Fitting an antibody to a C-deglycosylation enzyme beta subunit

How does an antibody grip a surface where acids and bases sit side by side, and where water competes for every polar group? That was the problem posed by this site on the C-deglycosylation enzyme beta subunit from the Terrabacteria group. Its loops, strands and short helices mixed arginines, aspartates and glutamates with prolines and a few other nonpolar residues.

The target sequence was: MFDKYIVVEDSLKRVPGGVQFGVRLPYYRGLGLSMVETMDVTVDGERVPEENLTVTLGDRTVPFARRDDETDTIWNFGEIATVTARLPHELGPGEHQVGVNFGLRISYFPVPMVGQDAKTLKLVD

The starting antibody Fv was: VH: QITLKESGPTLVKPTQTLTLTCTFSGFSLSLFSVGVSWIRQPPGKALEWLASIYASGRKKNNPSLKSRLTVTKDTSKNQVVLTMTNMDPVDTATYYCARLWISDDGWSALDVWGQGTLVTVSS VL: DIQMTQSPSSLSTSVGDRVTITCRASQGIYSNLAWYQQKPGKAPKLLIYAASNLQSGVASRFSGSGSGTDFTFTISSLQPEDVATYFCQQSTNGIFTFGQGTKLEIK

Predicted structure:
């Protein structure tokens, strides 16, 4: 069971225009970024539209909405992606709820594989 | 140069199924974060988005119409097909296809539209 | 479902005037808003995406601003060729909703 490892503990940081945090895939193999059907991010219960997310894997940073172009970008097992979420307002100091819901397109599965996690994280400046 | 053109019947009877084809050129649904969207506009009224299909095969349907809509693509023919079941006179509208463009920063918009085709639903 | 409300529904003004059209979303859409121009008998034309980004080839007199729920579209100095209906459109999570439109005429 890999769901509890999705949201990386102690990873929530304030950045210009939003926050960023660490994310792992709940899947034991590498998966192309283009095969992530959904990555629903919530901050304090509010859904962040996919258009407001960017994903950094290694030295590659891409808008999540453009993931279909990333046929050669592999999200490896255990690899932490940095997810940056643009927010409409600055978050206050202290702890915030961060949630992620995945839908993963696995080529021999008839439906997307789902995984979810949520953690309370301290926002670091 | 990017172009899109809608084709299909201009008159359908109530309860019939509408099938429209969007034929496009100047871009492909094979390798880029683009898609094709269908939008309609009843005479003198607001635009209503119907459905989108992306190069990856991902689809989005208007939730209020989702059981009536099917969108498919044929990448080799540069075509996208919309099927809408159980047509009613209130569905009389100009139907557009448009390129769904996703910017380098991940923002989306409908950047190039076809000329549209008027579909009348009448006995 | 996110509803977009435009104001005003119609507007009549003079060449050279500043035109302001507003659009309000029923819930926060961040900056996921586009503006379109539609002339009579024609398909819409994209003017602005992401609330404030001018589309390539669009005249600099057009601008947009706002985020969250309240958005503004401005024509700095109205030209005769700007007679059209203008629509806003939200695009969060790949679901699109259009405003009802603002018909712009010249006095």
């Amino acid at each position: 069971m890999f769901d509890k490892y999705i949201v990386v503990e102690d990873s929530l940081k304030r950045v210009p225009g939003g926050v960023q945090f660490g994310v792992r895939l709940p899947y034991y193999r590498g998966l192309g970024l283009s095969m992530v059907e959904t990555m629903d991010v919530t901050v304090d219960g509010e859904r962040v539209p996919e258009e407001n997310l960017t994903v950094t894997l290694g030295d590659r940073t891409v808008p999540f909405a453009r993931r279909d172009d990333e046929t050669d970008t592999i999200w490896n097992f255990g690899e932490i992606a940095t997810v940056t979420a643009r927010l409409p307002h600055e978050l206050g100091p202290g702890e915030h709820q961060v949630g992620v819901n995945f839908g993963l397109r696995i080529s021999y599965f008839p439906v997307p594989m789902v995984g979810q996690d949520a953690k309370t994280l301290k926002l670091v400046d | 140069q990017i172009t899109l053109k809608e084709s299909g019947p201009t008159l359908v009877k109530p309860t019939q199924t509408l099938t429209l084809t969007c034929t496009f050129s100047g871009f492909s649904l094979s390798l880029f974060s683009v898609g094709v969207s269908w939008i309609r506009q009843p005479p003198g009224k607001a635009l209503e988005w119907l459905a989108s299909i992306y190069a990856s095969g991902r689809k989005k349907n208007n939730p209020s119409l989702k059981s009536r809509l099917t969108v498919t693509k044929d990448t080799s023919k540069n075509q996208v097909v919309l099927t809408m079941t159980n047509m009613d006179p209130v569905d009389t509208a100009t139907y557009y296809c448009a390129r769904l463009w996703i910017s380098d920063d991940g923002w989306s918009a409908l950047d190039v539209w076809g000329q549209g085709t008027l579909v009348t639903v009448s006995s | 479902d996110i509803q977009m409300t435009q104001s005003p529904s119609s507007l009549s003004t003079s060449v050279g005037d500043r035109v302001t059209i507003t659009c309000r979303a029923s819930q926060g859409i961040y900056s996921n808003l586009a503006w379109y121009q539609q002339k009579p008998g024609k398909a819409p034309k994209l003017l602005i995406y992401a609330a404030s980004n001018l589309q390539s080839g669009v005249a600099s007199r057009f601008s947009g601003s706002g985020s969250g729920t309240d958005f503004t579209f401005t024509i700095s100095s109205l030209q005769p060729e700007d007679v059209a209906t203008y629509f806003c459109q939200q695009s969060t999570n790949g679901i699109f909703t259009f405003g009802q439109g603002t018909k712009l005429e010249i006095k």

Every structure and binding effect here was a presumably reasonable guess from a prediction model, and none was measured. Antibody residues carry the label VH or VL, and unlabelled residues belong to the target. Numbering runs sequentially along each chain. Each candidate was built on, and compared with, the best design so far, called the reference.

1. The first mutation was VH S103→W in CDR-H3, where the serine's backbone hydrogen-bonded to R66. Predicted affinity decreased sharply, and the starting design remained the reference. The complex could not be modelled reliably, so the new contacts were unknown. Perhaps the bulky indole kept the loop from approaching R66.

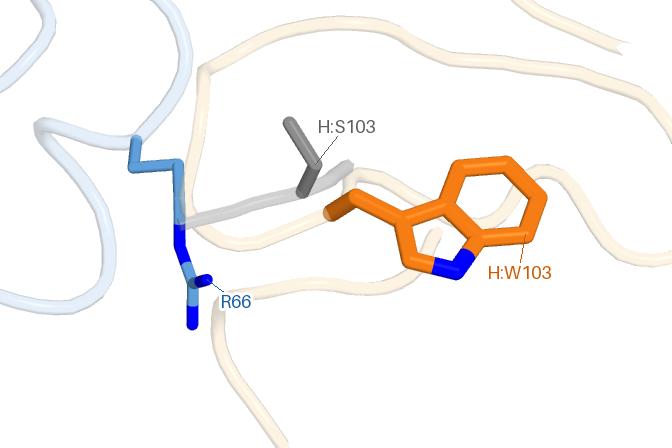
VH S103→W is shown beside R66, with the old side chain gray, the new one orange and the target in blue. Each close-up shows one of several predicted models, with close polar atoms joined by dashes; the discussion ignores those that don't recur across predictions.

2. This candidate paired VH S108→R with VL N93→R. The serine only grazed E51, while the asparagine lay against P49, hydrogen-bonded to the E50 backbone and used its own backbone to bond with E51. The pair was expected to hurt badly and was dropped. No trustworthy arrangement emerged. Two long arginines may have crowded a close polar fit despite the nearby glutamates, but neither could be blamed individually.

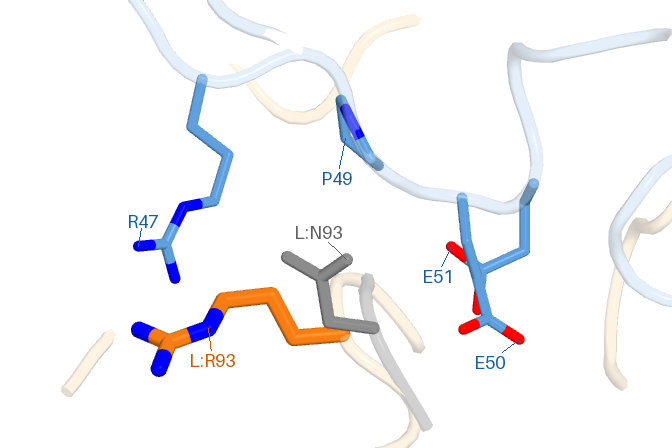
VL N93→R is overlaid on the reference pose near R47, P49, E50 and E51.

3. In CDR-L1, VL N32→S shortened a side chain that hydrogen-bonded to target N52. Predicted affinity decreased, so the asparagine stayed. The candidate's placement was uncertain, though serine plausibly lacked the reach to make that bond.

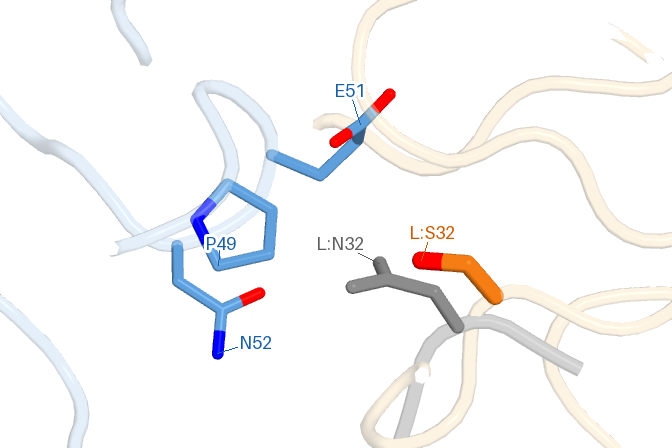
VL N32→S appears with target P49, E51 and N52.

4. Next came VH F32→S in CDR-H1, where phenylalanine made only glancing contact with D69. This was expected to help, and the candidate became the reference. Serine touched D69 just as lightly, so the contacts did not explain the gain. A small polar group may simply have suited the acidic neighbourhood better than a greasy ring.

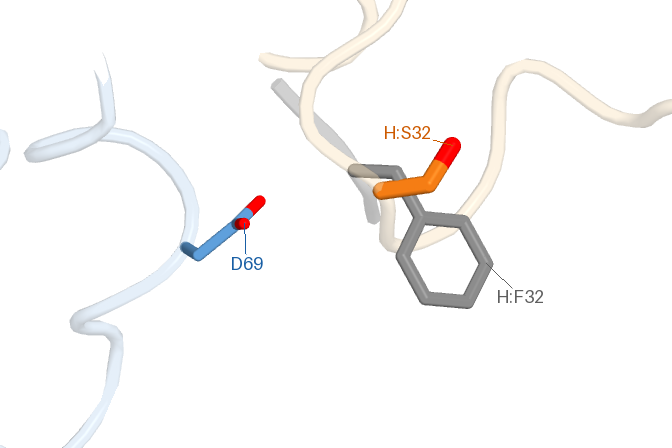
VH F32→S is drawn next to target D69.

5. VH D105→G removed the side chain from a CDR-H3 residue whose backbone hydrogen-bonded to R86. A large decrease in predicted affinity followed, and the reference stood. There was no dependable structure to inspect. Glycine can still make backbone bonds, so added flexibility or the missing charge seemed a likelier cause.

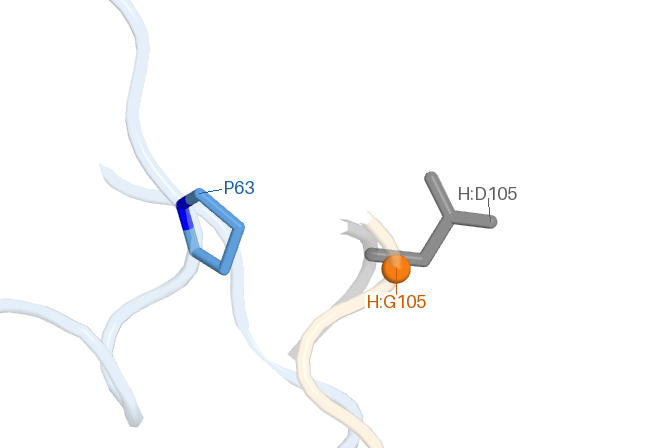
VH D105→G is placed on the reference pose with target P63.

6. In CDR-H2, VH Y54→N replaced a tyrosine that just brushed D68. The mutation was expected to hurt greatly and was set aside. The binding geometry was unresolved, and so faint a contact hardly explained the loss. The ring may have supported the shape of the surrounding loops.

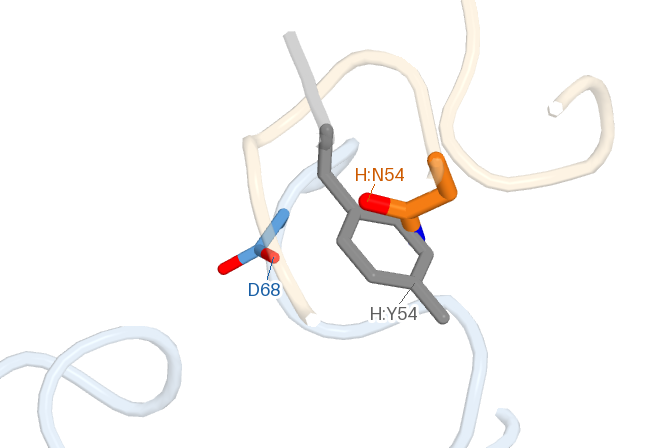
VH Y54→N is shown alongside target D68.

7. VL T92→N changed a CDR-L3 threonine that rested on P49. Predicted affinity was essentially unchanged, and the reference kept its threonine. Asparagine rested on the same proline, while VH S33 gained a hydrogen bond to the R66 backbone. Apparently either modest side chain could cover this spot.

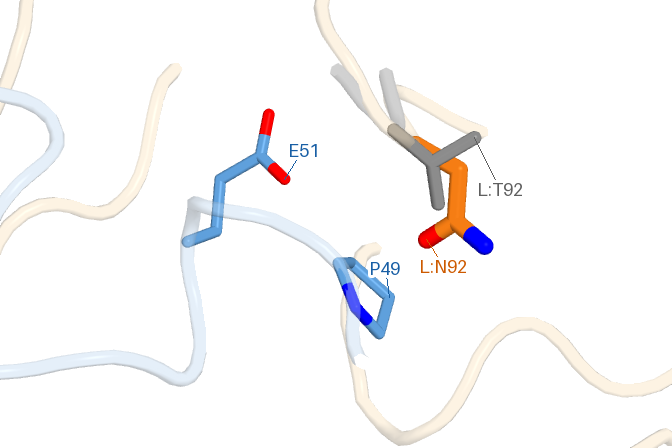
VL T92→N appears near target P49 and E51.

8. VH R58→K exchanged one base for another in CDR-H2. The arginine formed salt bridges with E37 and D68 and hydrogen-bonded to the S34 backbone, while lying near the positive R67. Predicted affinity decreased steeply, so arginine was retained. Lysine gave no reliable pose. Its compact amine probably could not engage several partners as the broad guanidinium group had.

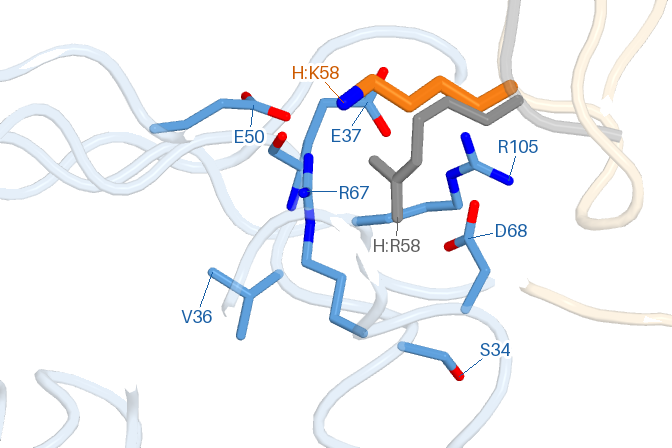
VH R58→K is superimposed on the reference pose among target residues including S34, E37, R67 and D68.

9. Also in CDR-H2, VH A55→K replaced an alanine with no consistent target contact. Predicted affinity increased greatly, making this the new reference. The lysine formed a salt bridge with D69. Elsewhere, VH S33 gained a hydrogen bond to R66, VH Y54 settled against D68 and VH R58 against R67, while VH D105 lost its backbone bond to R86. A long, positive side chain likely complemented the acidic D68 and D69 patch and helped seat the loop.

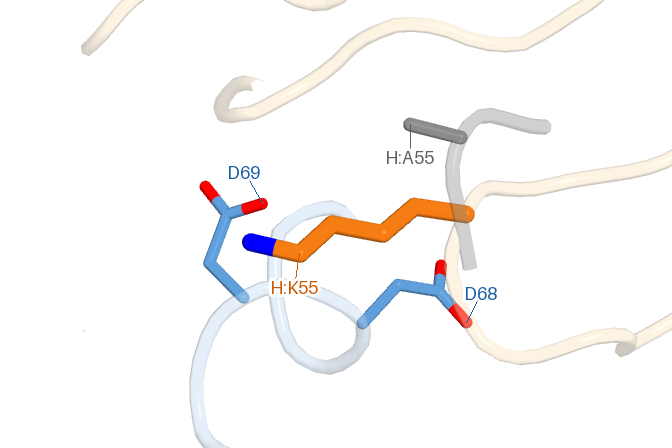
VH A55→K is drawn with target D68 and D69.

10. VL Y30→K altered a CDR-L1 tyrosine nestled against P49, N52, L87 and P88. It was expected to hurt severely and was not carried forward. Although the new contacts could not be established, a charged, flexible chain seemed a poor match for this largely nonpolar patch.

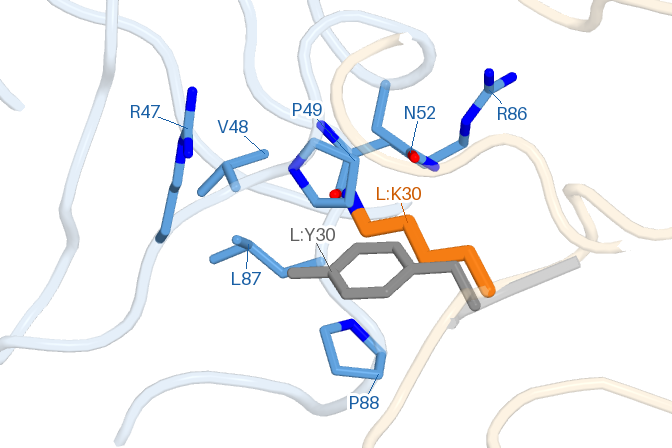
VL Y30→K is laid over the reference pose, with target neighbours including P49, N52, L87 and P88.

11. VL Y30→M put methionine in place of the same tyrosine, facing the same residues. Predicted affinity again decreased sharply, and tyrosine stayed. This complex was also too uncertain to read. Taken with the lysine result, it suggested that nonpolar character alone was insufficient, and that the flat ring, or perhaps its hydroxyl, mattered.

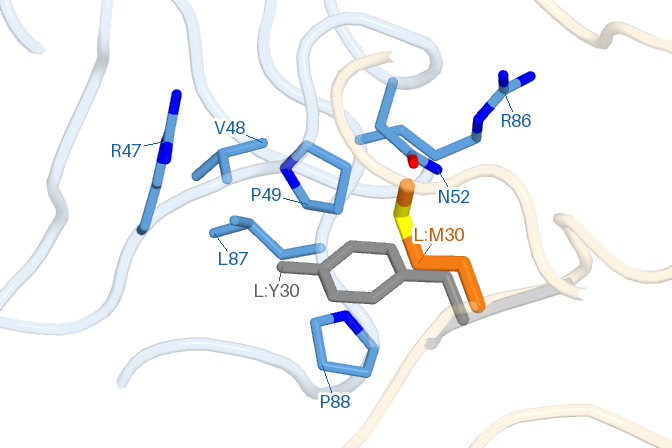
VL Y30→M is set on the reference pose near target residues including P49, N52, L87 and P88.

12. Two CDR-H1 mutations came together, VH L31→T and VH S33→G. The leucine skimmed D69, while the serine hydrogen-bonded to R66 and D69 and also bonded to D69 through its backbone. Together they were expected to help, and both entered the reference. Threonine still only skimmed D69, and glycine kept just the backbone bond. Losing hydrogen bonds did not explain a gain. The smaller residues may have eased the loop's fit, but their effects could not be separated.

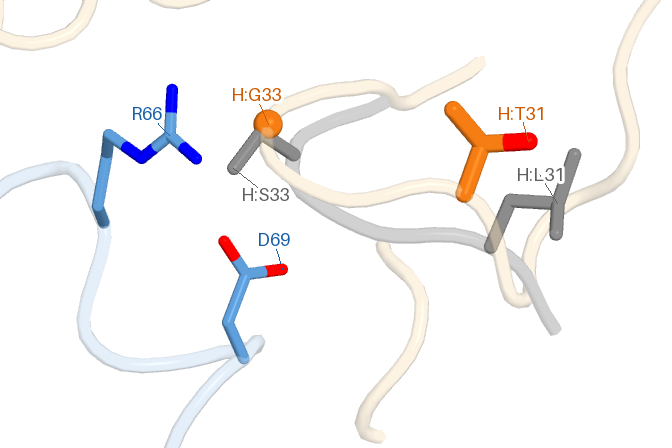
VH S33→G and VH L31→T are shown with target R66 and D69.

13. This candidate combined VH Y54→L with VH S103→P. The tyrosine leaned on D68, and the serine by now scarcely reached R66. The result was a large decrease in predicted affinity, and neither mutation was kept. Both replacements preserved those contacts. VH R58 gained packing against D68, and VH W107 met E51 and hydrogen-bonded to N52, while VL N32 lost its bond to N52. Proline may have reshaped CDR-H3, or the missing aromatic ring may have been costly, as candidate 6 suggested.

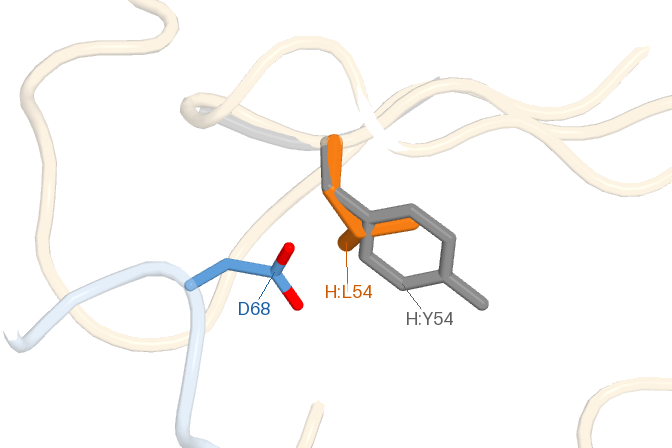
VH Y54→L appears beside target D68.

14. VH I102→H and VH W107→A both fell in CDR-H3. The isoleucine lay against A65 and R66, with a backbone hydrogen bond to R66, and the tryptophan lay against R86. Predicted affinity held about level, leaving the reference in place. Histidine kept the A65 contact and the backbone bond, while alanine made no lasting contact. The tryptophan's packing may have been dispensable, unless histidine compensated for it.

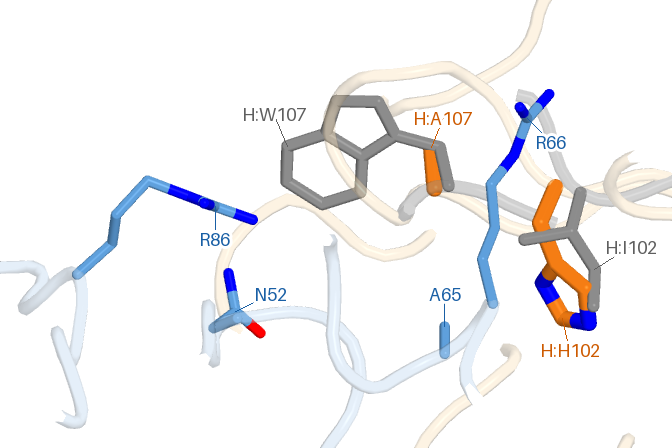
VH I102→H and VH W107→A are drawn with target N52, A65, R66 and R86.

15. VH R58→K was joined with VL Y30→K. The arginine now pressed against E37 and the like-charged R67 and formed salt bridges with E50 and D68, while the tyrosine covered P49, N52, L87 and P88. The combination was expected to hurt greatly and was discarded. No convincing complex emerged. Each mutation had been unfavorable alone, and presumably the same problems persisted.

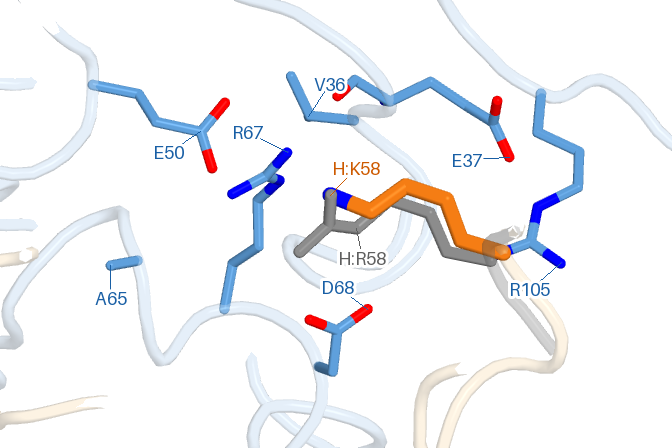
VH R58→K is overlaid on the reference pose among target residues including E37, E50, R67 and D68.

Candidate 12 ranked highest in the series, with predicted affinity far above that of the start. It carried VH L31→T, VH F32→S, VH S33→G and VH A55→K, and its interface was modelled with confidence.

Its sequence was: VH: QITLKESGPTLVKPTQTLTLTCTFSGFSLSTSGVGVSWIRQPPGKALEWLASIYKSGRKKNNPSLKSRLTVTKDTSKNQVVLTMTNMDPVDTATYYCARLWISDDGWSALDVWGQGTLVTVSS VL: DIQMTQSPSSLSTSVGDRVTITCRASQGIYSNLAWYQQKPGKAPKLLIYAASNLQSGVASRFSGSGSGTDFTFTISSLQPEDVATYFCQQSTNGIFTFGQGTKLEIK

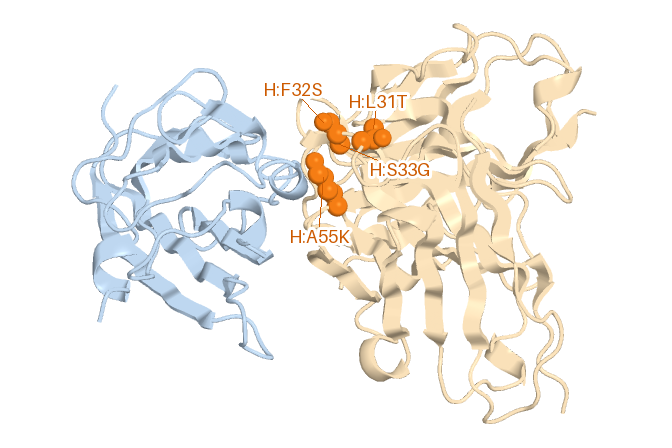
The whole final complex is shown with the target pale blue, the antibody pale orange and the side chains that differ from the start as orange spheres.

So what did this target want? Around D68 and D69, the predictions favored positive charge from CDR-H2, with arginine at VH 58 to span several acids and lysine at VH 55. That lysine brought the largest predicted gain, although its salt bridge was not among the final model's contacts. They also favored tyrosine at VH 54 and small residues across VH 31 to 33, with the backbone bond to D69 preserved.

On the light chain, the predictions favored tyrosine at VL 30 over the proline and leucine patch, and asparagine at VL 32 to reach N52. The backbones of VL N93 and VL G94 held E51. In CDR-H3, target R66 was met by the backbone of VH I102 and a salt bridge from VH D104, while serine at VH 103 and aspartate at VH 105 were best left alone.

There appeared to be latitude at VL 92 and, as a pair, at VH 102 and 107. The predictions argued against removing either tyrosine ring, swapping lysine for arginine at VH 58, putting tryptophan at VH 103 or glycine at VH 105, and adding arginines at VH 108 and VL 93 together. Opposite charge seemed useful only where the side chain's reach and shape also fitted.